Student: What surface does this 67-residue minibinder cover on its target, a bacterial GAF domain-containing protein?

The target sequence is: MAEELTFISGSKEEQYLSLLPQVRSLIEGEVDLVANLANVAAALKEAFDFFWVGFYLVKQDQLVLGPFQGPVACTRIRKGKGVCGTAWQEGATLLVPDVEVFPGHIACSSLSRSEIVVPLIKDGEVWGVLDIDSDLLNFFDETDRKYLEEMCGYLSK

The starting binder is: MSEADLELYTRVIRRAFPDMSEESARAFAIYWIGKVDGLTEEEADAKAREYLREHGLSEDVLDEFKR

Predicted starting complex, target first:
């Protein structure tokens, strides 16, 4: 079977519904974590043209930059710092309509305006986060949360 | 907006501003969630200020937080 993904036009929900089974199939066909994270970031970038989409992985006491699509980013983030560090600390998805009003925001890119961060959780432990930024205010909503959480579930089993 | 989301954002705000009362932090969480739920800036701001007034709190906290 070809590794090429199909991307549709339509509502955001229709795009997620089309993309999710294809991403699940990619992940199930690959055992290497870095390869899967790279492909998920690429799939999301192509489907939605997010300003930035990528992963940070917990290594000891920090989040360390993993595979991503977009401009150069912060390489390390401490627990409880910024949106990513806070999502890690809370073990919960954060929807941020305006990064400038988020307490303790770390400005890795001056063009980022809104953000969603979804923790990757296995057996009650956060092992990383999916981080997506937009250069538009209030870009992400509950539809993004729903389907991104499901997609992250595929990565954590 | 779920109650679990409101509690989460209230906790996040209070951790960042430990001198802020829980009710003031909850007002800001209401503003935040309103924006996520699609309210305009004016609508979300008004909703948070209504909460502050209902609890006898200064609305100045919302102005400072939005800086």
């Amino acid at each position: 079977m070809a590794e090429e993904l199909t991307f549709i036009s339509g509502s955001k929900e229709e795009q997620y519904l089309s993309l999710l089974p294809q991403v699940r199939s990619l992940i199930e066909g690959e055992v290497d974590l870095v390869a899967n994270l790279a492909n998920v970031a690429a799939a999301l970038k192509e489907a939605f043209d997010f300003f930035w989409v990528g992963f940070y992985l917990v290594k000891q006491d920090q989040l360390v930059l993993g595979p991503f699509q977009g401009p150069v980013a912060c390489t390390r983030i401490r627990k409880g710092k910024g949106v990513c560090g806070t999502a890690w600390q809370e073990g919960a998805t954060l929807l941020v309509p305006d990064v400038e009003v988020f307490p303790g925001h770390i400005a890795c890119s001056s063009l980022s305006r809104s953000e969603i961060v979804v923790p990757l959780i296995k057996d009650g432990e956060v092992w990383g986060v999916l981080d997506i930024d937009s250069d538009l205010l209030n870009f992400f909503d509950e539809t993004d949360r729903k389907y991104l959480e499901e997609m992250c579930g595929y990565l954590s089993k | 907006m779920s109650e679990a989301d409101l509690e989460l954002y209230t906790r996040v705000i209070r951790r960042a501003f430990p001198d802020m009362s829980e009710e003031s932090a909850r007002a800001f969480a209401i503003y935040w969630i309103g924006k996520v739920d699609g309210l305009t800036e004016e609508e979300a701001d008004a909703k948070a200020r209504e909460y502050l007034r209902e609890h006898g709190l200064s609305e100045d906290v919302l102005d400072e937080f939005k800086r």

Tutor: It covers a nonpolar strand and the proline-containing loop that follows, bordered by helices bearing charged side chains. The binder meets this patch mainly with its first two helices. All structures and outcomes here are computed predictions, with nothing measured in a lab.

Student: Binder Val36, in helix 2, rests against target Leu95 and Pro97. What does valine 36 to glutamate do?

Tutor: Predicted binding is greatly reduced, and the binder has no reliable placement. A charge is probably costly to bury against these nonpolar residues.

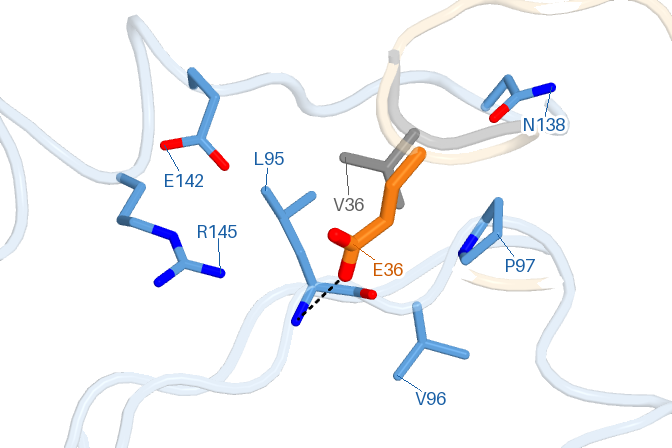
Binder valine 36 to glutamate near target Leu95 and Pro97, with the old side chain gray, the new one orange and target residues blue. Only one of the repeated predictions is pictured each time, with dashes for its possible hydrogen bonds; the discussion ignores those that don't recur across predictions.

Student: And valine 36 to alanine, at the same contact?

Tutor: It underperforms the start in silico. No convincing complex emerges, perhaps because alanine is too short to cover that surface. The start remains the running best.

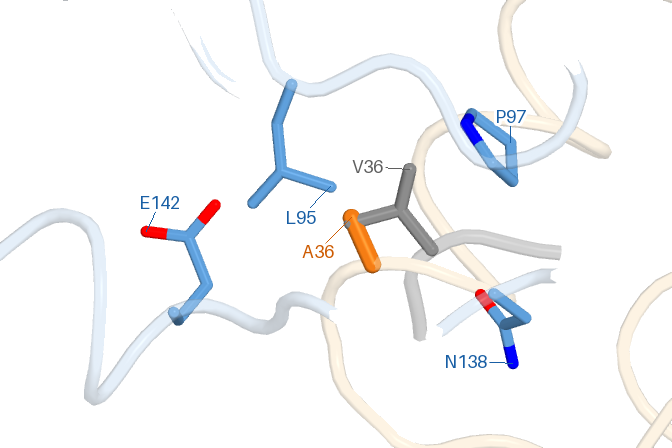
Binder valine 36 to alanine beside target Leu95 and Pro97.

Student: What about valine 36 to isoleucine with tryptophan 32 to phenylalanine? Binder Trp32 hydrogen-bonds to the target's Leu95 backbone and touches Val96, Pro97, Val101, Phe102 and Pro103.

Tutor: This mutant is predicted to bind more tightly and becomes the running best. Phe32 meets target Pro97 and Val101 without the hydrogen bond, while Ile36 keeps valine's partners. The pair may fit the nonpolar surface better, though neither replacement can be credited alone.

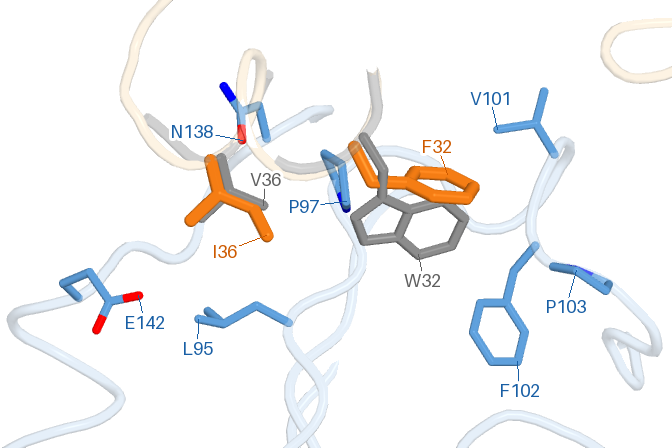
Binder tryptophan 32 to phenylalanine and valine 36 to isoleucine near target Leu95, Pro97 and Val101.

Student: Next come leucine 8 to isoleucine, isoleucine 13 to valine and phenylalanine 65 to aspartate. Leu8 lies against target Glu90, Ala92 and Leu94; Phe65 contacts target Pro103, which Ile13 grazes.

Tutor: Predicted binding is reduced relative to the running best. The binder sits differently, and none of the new residues holds a lasting contact. Lost nonpolar packing at two sites may be responsible.

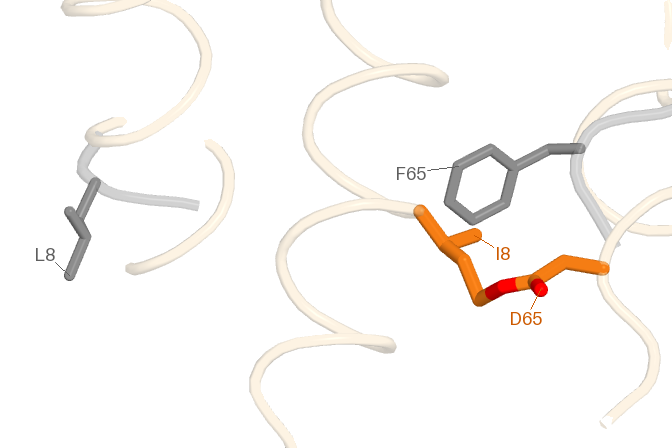
Binder leucine 8 to isoleucine and phenylalanine 65 to aspartate, with the old binder overlaid on the new pose.

Student: How about aspartate 5 to arginine with lysine 35 to tryptophan? Asp5 forms a salt bridge with target Arg145, near the like-charged Glu142. Lys35 touches target Pro97 and makes a backbone hydrogen bond to Asn138.

Tutor: Together they are predicted to be very harmful. The binder finds no dependable position. A bulky tryptophan might crowd the target loop, but its effect isn't isolated.

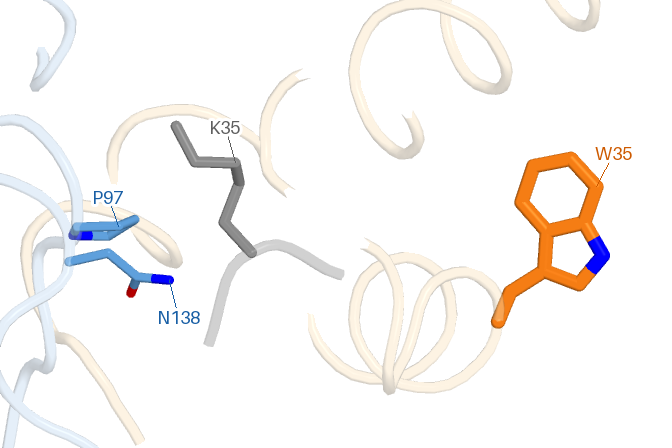
Binder lysine 35 to tryptophan, overlaid on the earlier pose, near target Pro97 and Asn138.

Student: What follows from arginine 15 to proline with phenylalanine 65 to tryptophan? Arg15 hydrogen-bonds to target Gln89 and pairs with Glu90, and Phe65 meets target Pro103.

Tutor: The mutant is predicted to bind far more weakly, with its placement uncertain. Proline cannot make arginine's polar contacts and probably distorts helix 1; the larger ring at 65 may also contribute.

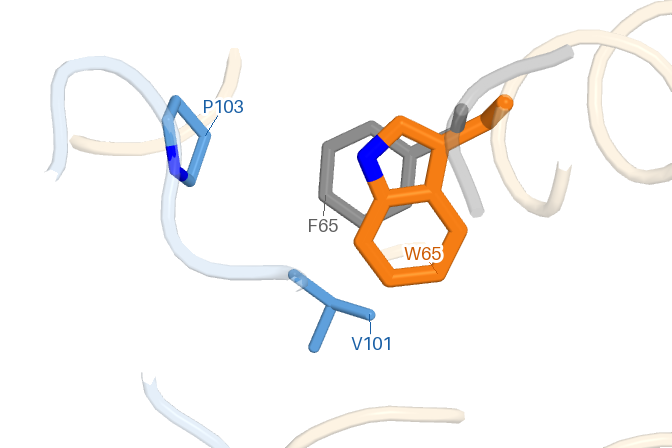
Binder phenylalanine 65 to tryptophan near target Val101 and Pro103.

Student: Suppose aspartate 5 to arginine, beside target Glu142 and Arg145, comes with leucine 6 to valine and glycine 34 to alanine, where neither old residue steadily touches the target?

Tutor: That underperforms the running best in silico. Arg5 gains a salt bridge to target Glu142 and the other two stay off the interface, so the contacts don't explain the decline.

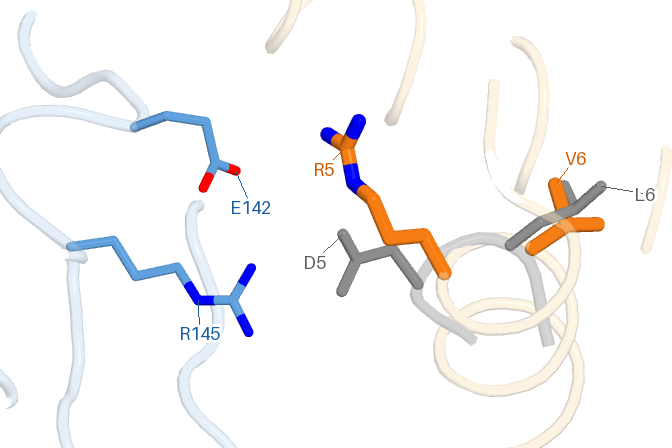
Binder aspartate 5 to arginine and leucine 6 to valine, with target Glu142 and Arg145.

Student: And isoleucine 36 to alanine with glutamate 59 to aspartate? Ile36 covers target Leu95 and Pro97, while Glu59 has no regular target partner.

Tutor: Predicted binding is reduced. Ala36 reaches target Pro97 but loses Leu95, and Asp59 remains uninvolved. As with the earlier alanine, position 36 seems to need more bulk.

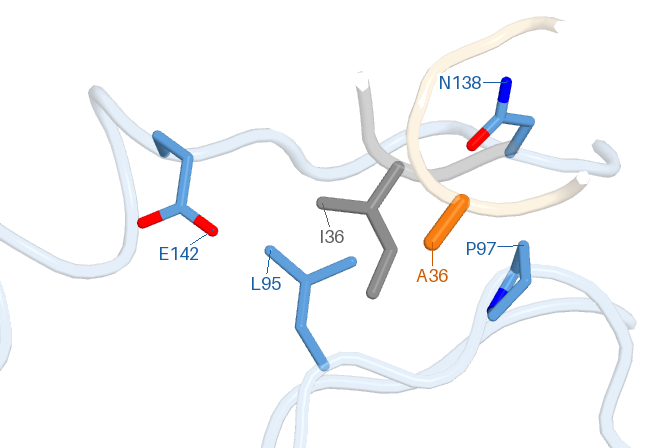
Binder isoleucine 36 to alanine beside target Leu95 and Pro97.

Student: What of methionine 1 to histidine with arginine 15 to glutamine? Met1 leans on target Glu142, and Arg15 engages target Gln89 and Glu90.

Tutor: This pair underperforms badly in silico, leaving no trustworthy bound arrangement. Neutral glutamine cannot keep the salt bridge, a plausible cause, although losing Met1 could matter too.

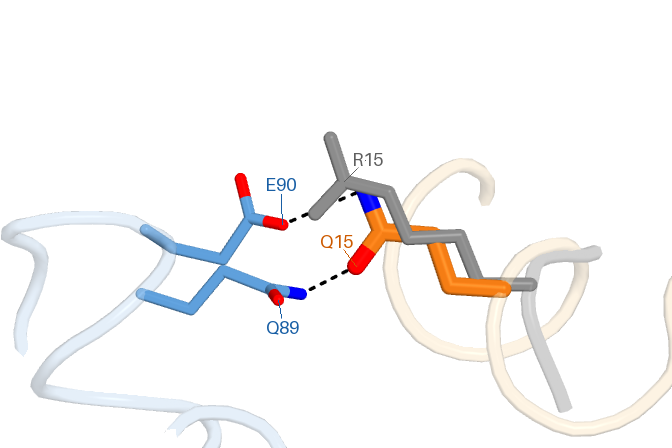
Binder arginine 15 to glutamine near target Gln89 and Glu90.

Student: Binder Phe17 touches target Pro103, and binder Lys66 brushes target Val101. How do phenylalanine 17 to tryptophan and lysine 66 to tyrosine fare?

Tutor: They are predicted to be harmful together. The binder shifts, with Trp17 now against target Pro97 and Asn138 and Tyr66 making no stable contact. The larger ring at 17 may not suit the original position.

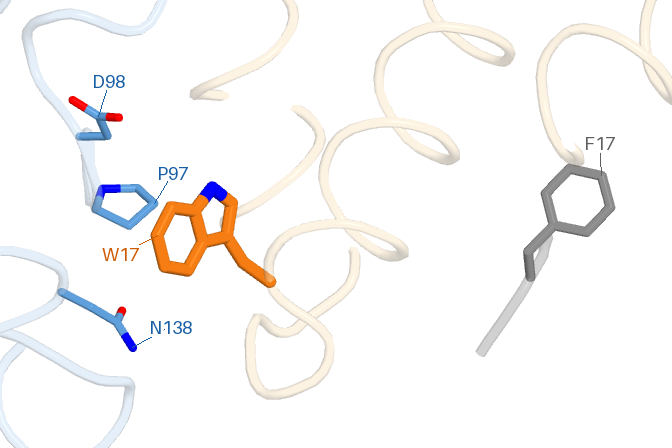
Binder phenylalanine 17 to tryptophan near target Pro97 and Asn138, with the old binder overlaid on the new pose.

Student: What about isoleucine 13 to alanine alone? That helix 1 residue only grazes target Pro103.

Tutor: Predicted binding is improved, making this the running best. Ala13 still hardly reaches the target, but binder Val12 and Phe28 gain contact with target Pro103, and binder Phe32 with target Val96. Val12 also lets go of target Glu90. A smaller side chain probably allows its neighbors to settle onto the loop.

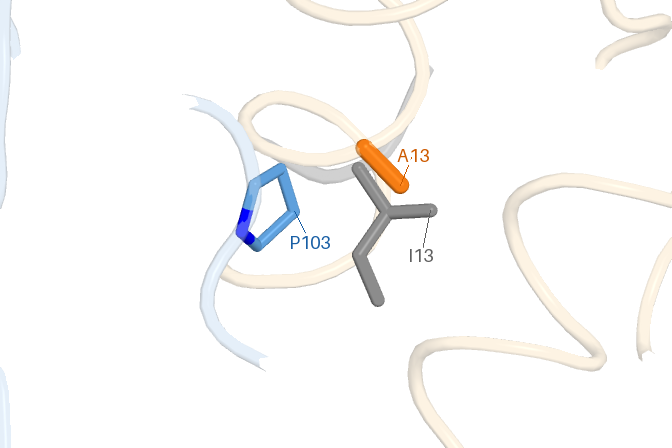
Binder isoleucine 13 to alanine near target Pro103.

Student: Binder Val12 now touches target Thr86, Phe102 and Pro103. What does valine 12 to isoleucine do?

Tutor: Predicted binding is essentially unchanged, so the running best keeps valine. Ile12 adds contacts with target Glu90 and Leu94, and binder Arg11 also settles against that glutamate, but the extra packing brings no clear benefit.

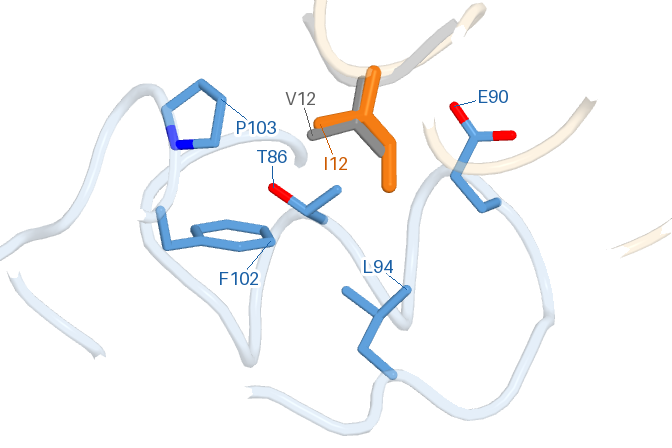
Binder valine 12 to isoleucine among target Thr86, Glu90, Leu94, Phe102 and Pro103.

Student: And tyrosine 9 to arginine with isoleucine 36 to aspartate? Tyr9 lies on target Leu94 and hydrogen-bonds to the Leu95 backbone; Ile36 covers target Leu95 and Pro97.

Tutor: The mutant is predicted to bind much more weakly. No well-defined complex forms, probably because both replacements bring charges to the nonpolar strand.

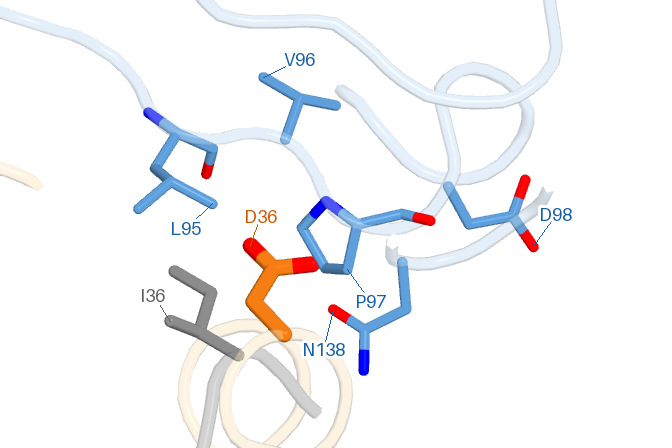
Binder isoleucine 36 to aspartate, overlaid on the earlier pose, near target Leu95 and Pro97.

Student: Now take aspartate 5 to arginine, phenylalanine 17 to histidine and isoleucine 33 to valine. Asp5 sits by target Glu142 and Arg145, Phe17 meets target Pro103, and Ile33 has no lasting target contact.

Tutor: This outperforms the running best in silico, and all three carry forward. Arg5 pairs with target Glu142, though close to the positive Arg145. His17 only skims target Pro103, and Val33 stays off the interface. The new salt bridge may help, but Arg5 also appears in two mutants that underperform, so its value is unresolved.

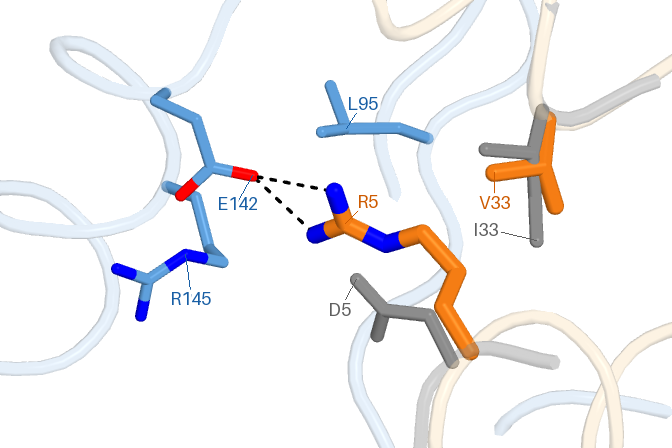
Binder aspartate 5 to arginine and isoleucine 33 to valine, with target Leu95, Glu142 and Arg145.

Student: What about valine 12 to isoleucine with alanine 48 to glycine? Here Val12 touches target Thr86, Glu90, Phe102 and Pro103, while Ala48, in helix 3, is outside the interface.

Tutor: The pair is predicted to be helpful and joins the running best. Ile12 adds target Leu94, Gly48 makes no steady contact, and binder Phe65 leaves target Pro103. Fuller packing at 12 may contribute, but that replacement alone makes little difference earlier, so Gly48 or the intervening replacements probably matter.

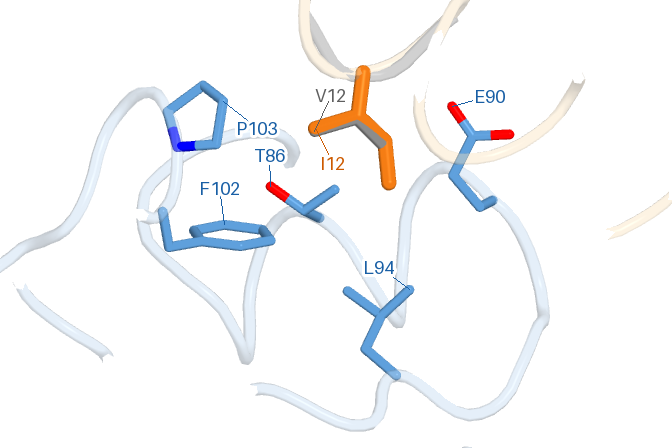
Binder valine 12 to isoleucine with target Thr86, Glu90, Leu94, Phe102 and Pro103.

Student: How do tyrosine 9 to arginine, arginine 11 to isoleucine and phenylalanine 28 to histidine fare? Tyr9 holds target Leu94 and Leu95, Arg11 forms a salt bridge with target Glu90, and Phe28 rests on target Pro103.

Tutor: Predicted binding is sharply reduced, and the binder cannot be placed with confidence. Strand packing, a charge pair and a loop contact are all at risk, so the blame cannot be divided.

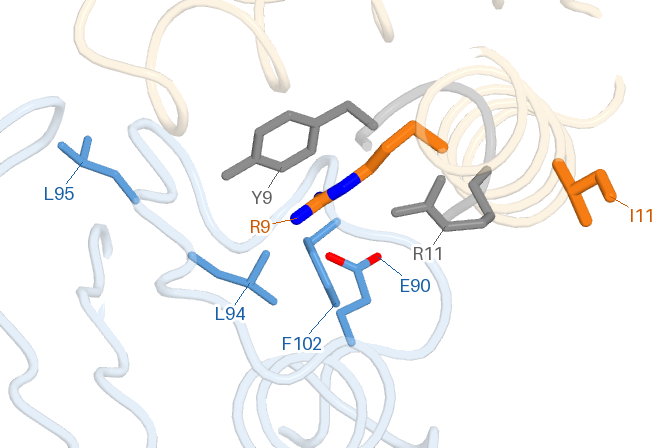
Binder tyrosine 9 to arginine and arginine 11 to isoleucine near target Glu90, Leu94 and Leu95.

Student: And tyrosine 9 to phenylalanine, at that same strand contact, with alanine 13 to glutamine, at the fringe of target Pro103?

Tutor: This underperforms by a wide margin in silico. Lacking the hydroxyl, Phe9 loses the bond to target Leu95 and touches Phe102 instead of Leu94. Gln13 remains marginal, while binder Ile12 loses target Pro103. Both the missing hydrogen bond and renewed bulk at 13 are plausible causes.

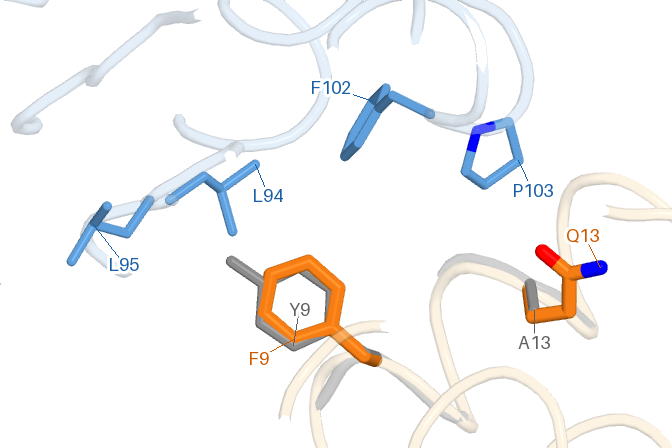
Binder tyrosine 9 to phenylalanine and alanine 13 to glutamine near target Leu94, Leu95, Phe102 and Pro103.

Student: What of phenylalanine 32 to tryptophan with isoleucine 36 to glycine? Phe32 spans target Val96, Pro97, Val101 and Phe102, and Ile36 sits on target Leu95 and Pro97.

Tutor: The combination is predicted to be very harmful. Trp32 keeps those contacts and regains its hydrogen bond to target Leu95, but Gly36 scarcely reaches target Leu95, Pro97 and Asn138. Binder Arg5 is also no longer close to target Arg145. Glycine is the likelier culprit, since it removes packing and can loosen a helix.

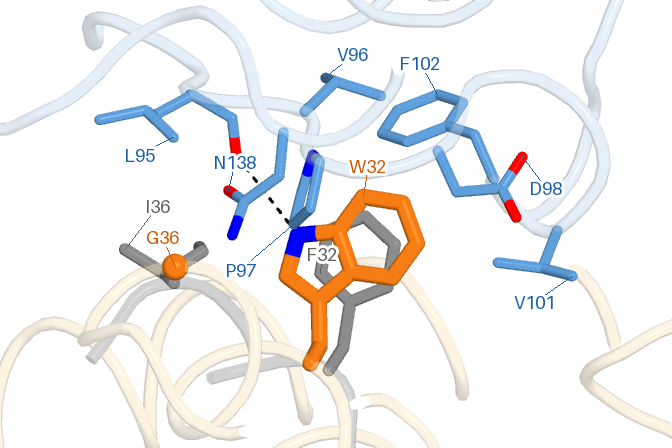
Binder phenylalanine 32 to tryptophan and isoleucine 36 to glycine near target Leu95, Val96, Pro97 and Val101.

Student: What happens with phenylalanine 28 to leucine, where helix 2 meets target Pro103?

Tutor: It is predicted to bind far more weakly than the running best. Leu28 loses the contact, and although binder Phe65 now touches target Val101 and Pro103, that doesn't compensate. Aromatic rings stack well against proline, and leucine probably lacks the reach and flat face needed.

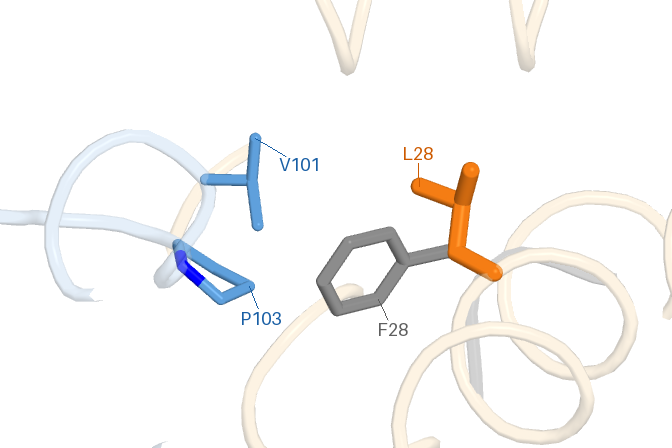
Binder phenylalanine 28 to leucine near target Val101 and Pro103.

Student: Which design is best overall?

Tutor: It is the binder carrying Arg5, Ile12, Ala13, His17, Phe32, Val33, Ile36 and Gly48. It far outperforms the start in silico, with a confidently predicted interface.

Its sequence is: MSEARLELYTRIARRAHPDMSEESARAFAIYFVGKIDGLTEEEADAKGREYLREHGLSEDVLDEFKR

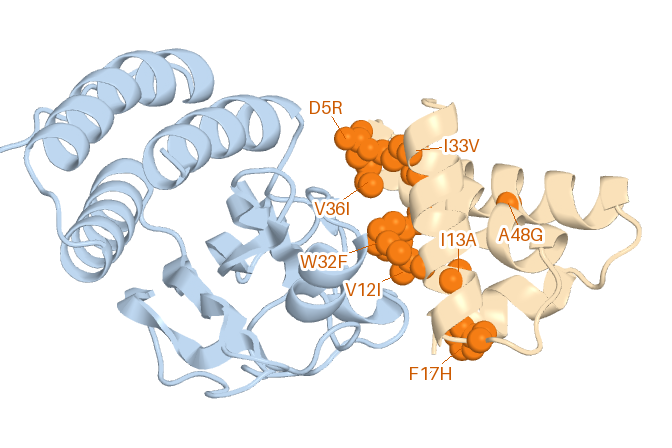
The whole final complex, with the target pale blue, the binder pale orange and side chains that differ from the start as orange spheres.

Student: So what does this target want from a binder?

Tutor: The predictions favor nonpolar cover over the target's Leu94 to Pro97 and Val101 to Pro103. On the binder, that means an aromatic ring at 28 and a substantial aliphatic side chain at 36, both supported by single replacements, along with Leu8, Phe32 and valine or isoleucine at 12. A small residue at 13 seems to let this face close up.

They also favor keeping binder Tyr9 for its hydrogen bond to the target strand, and binder Arg11 and Arg15 opposite target Glu90, though that evidence comes from combined replacements. The preferred charge at binder position 5 remains uncertain.

The predictions argue against a charged or tiny side chain at 36 and leucine at 28 and, less directly, against proline in helix 1 or tryptophan at 17 or 35. Extra contacts alone do not guarantee tighter predicted binding.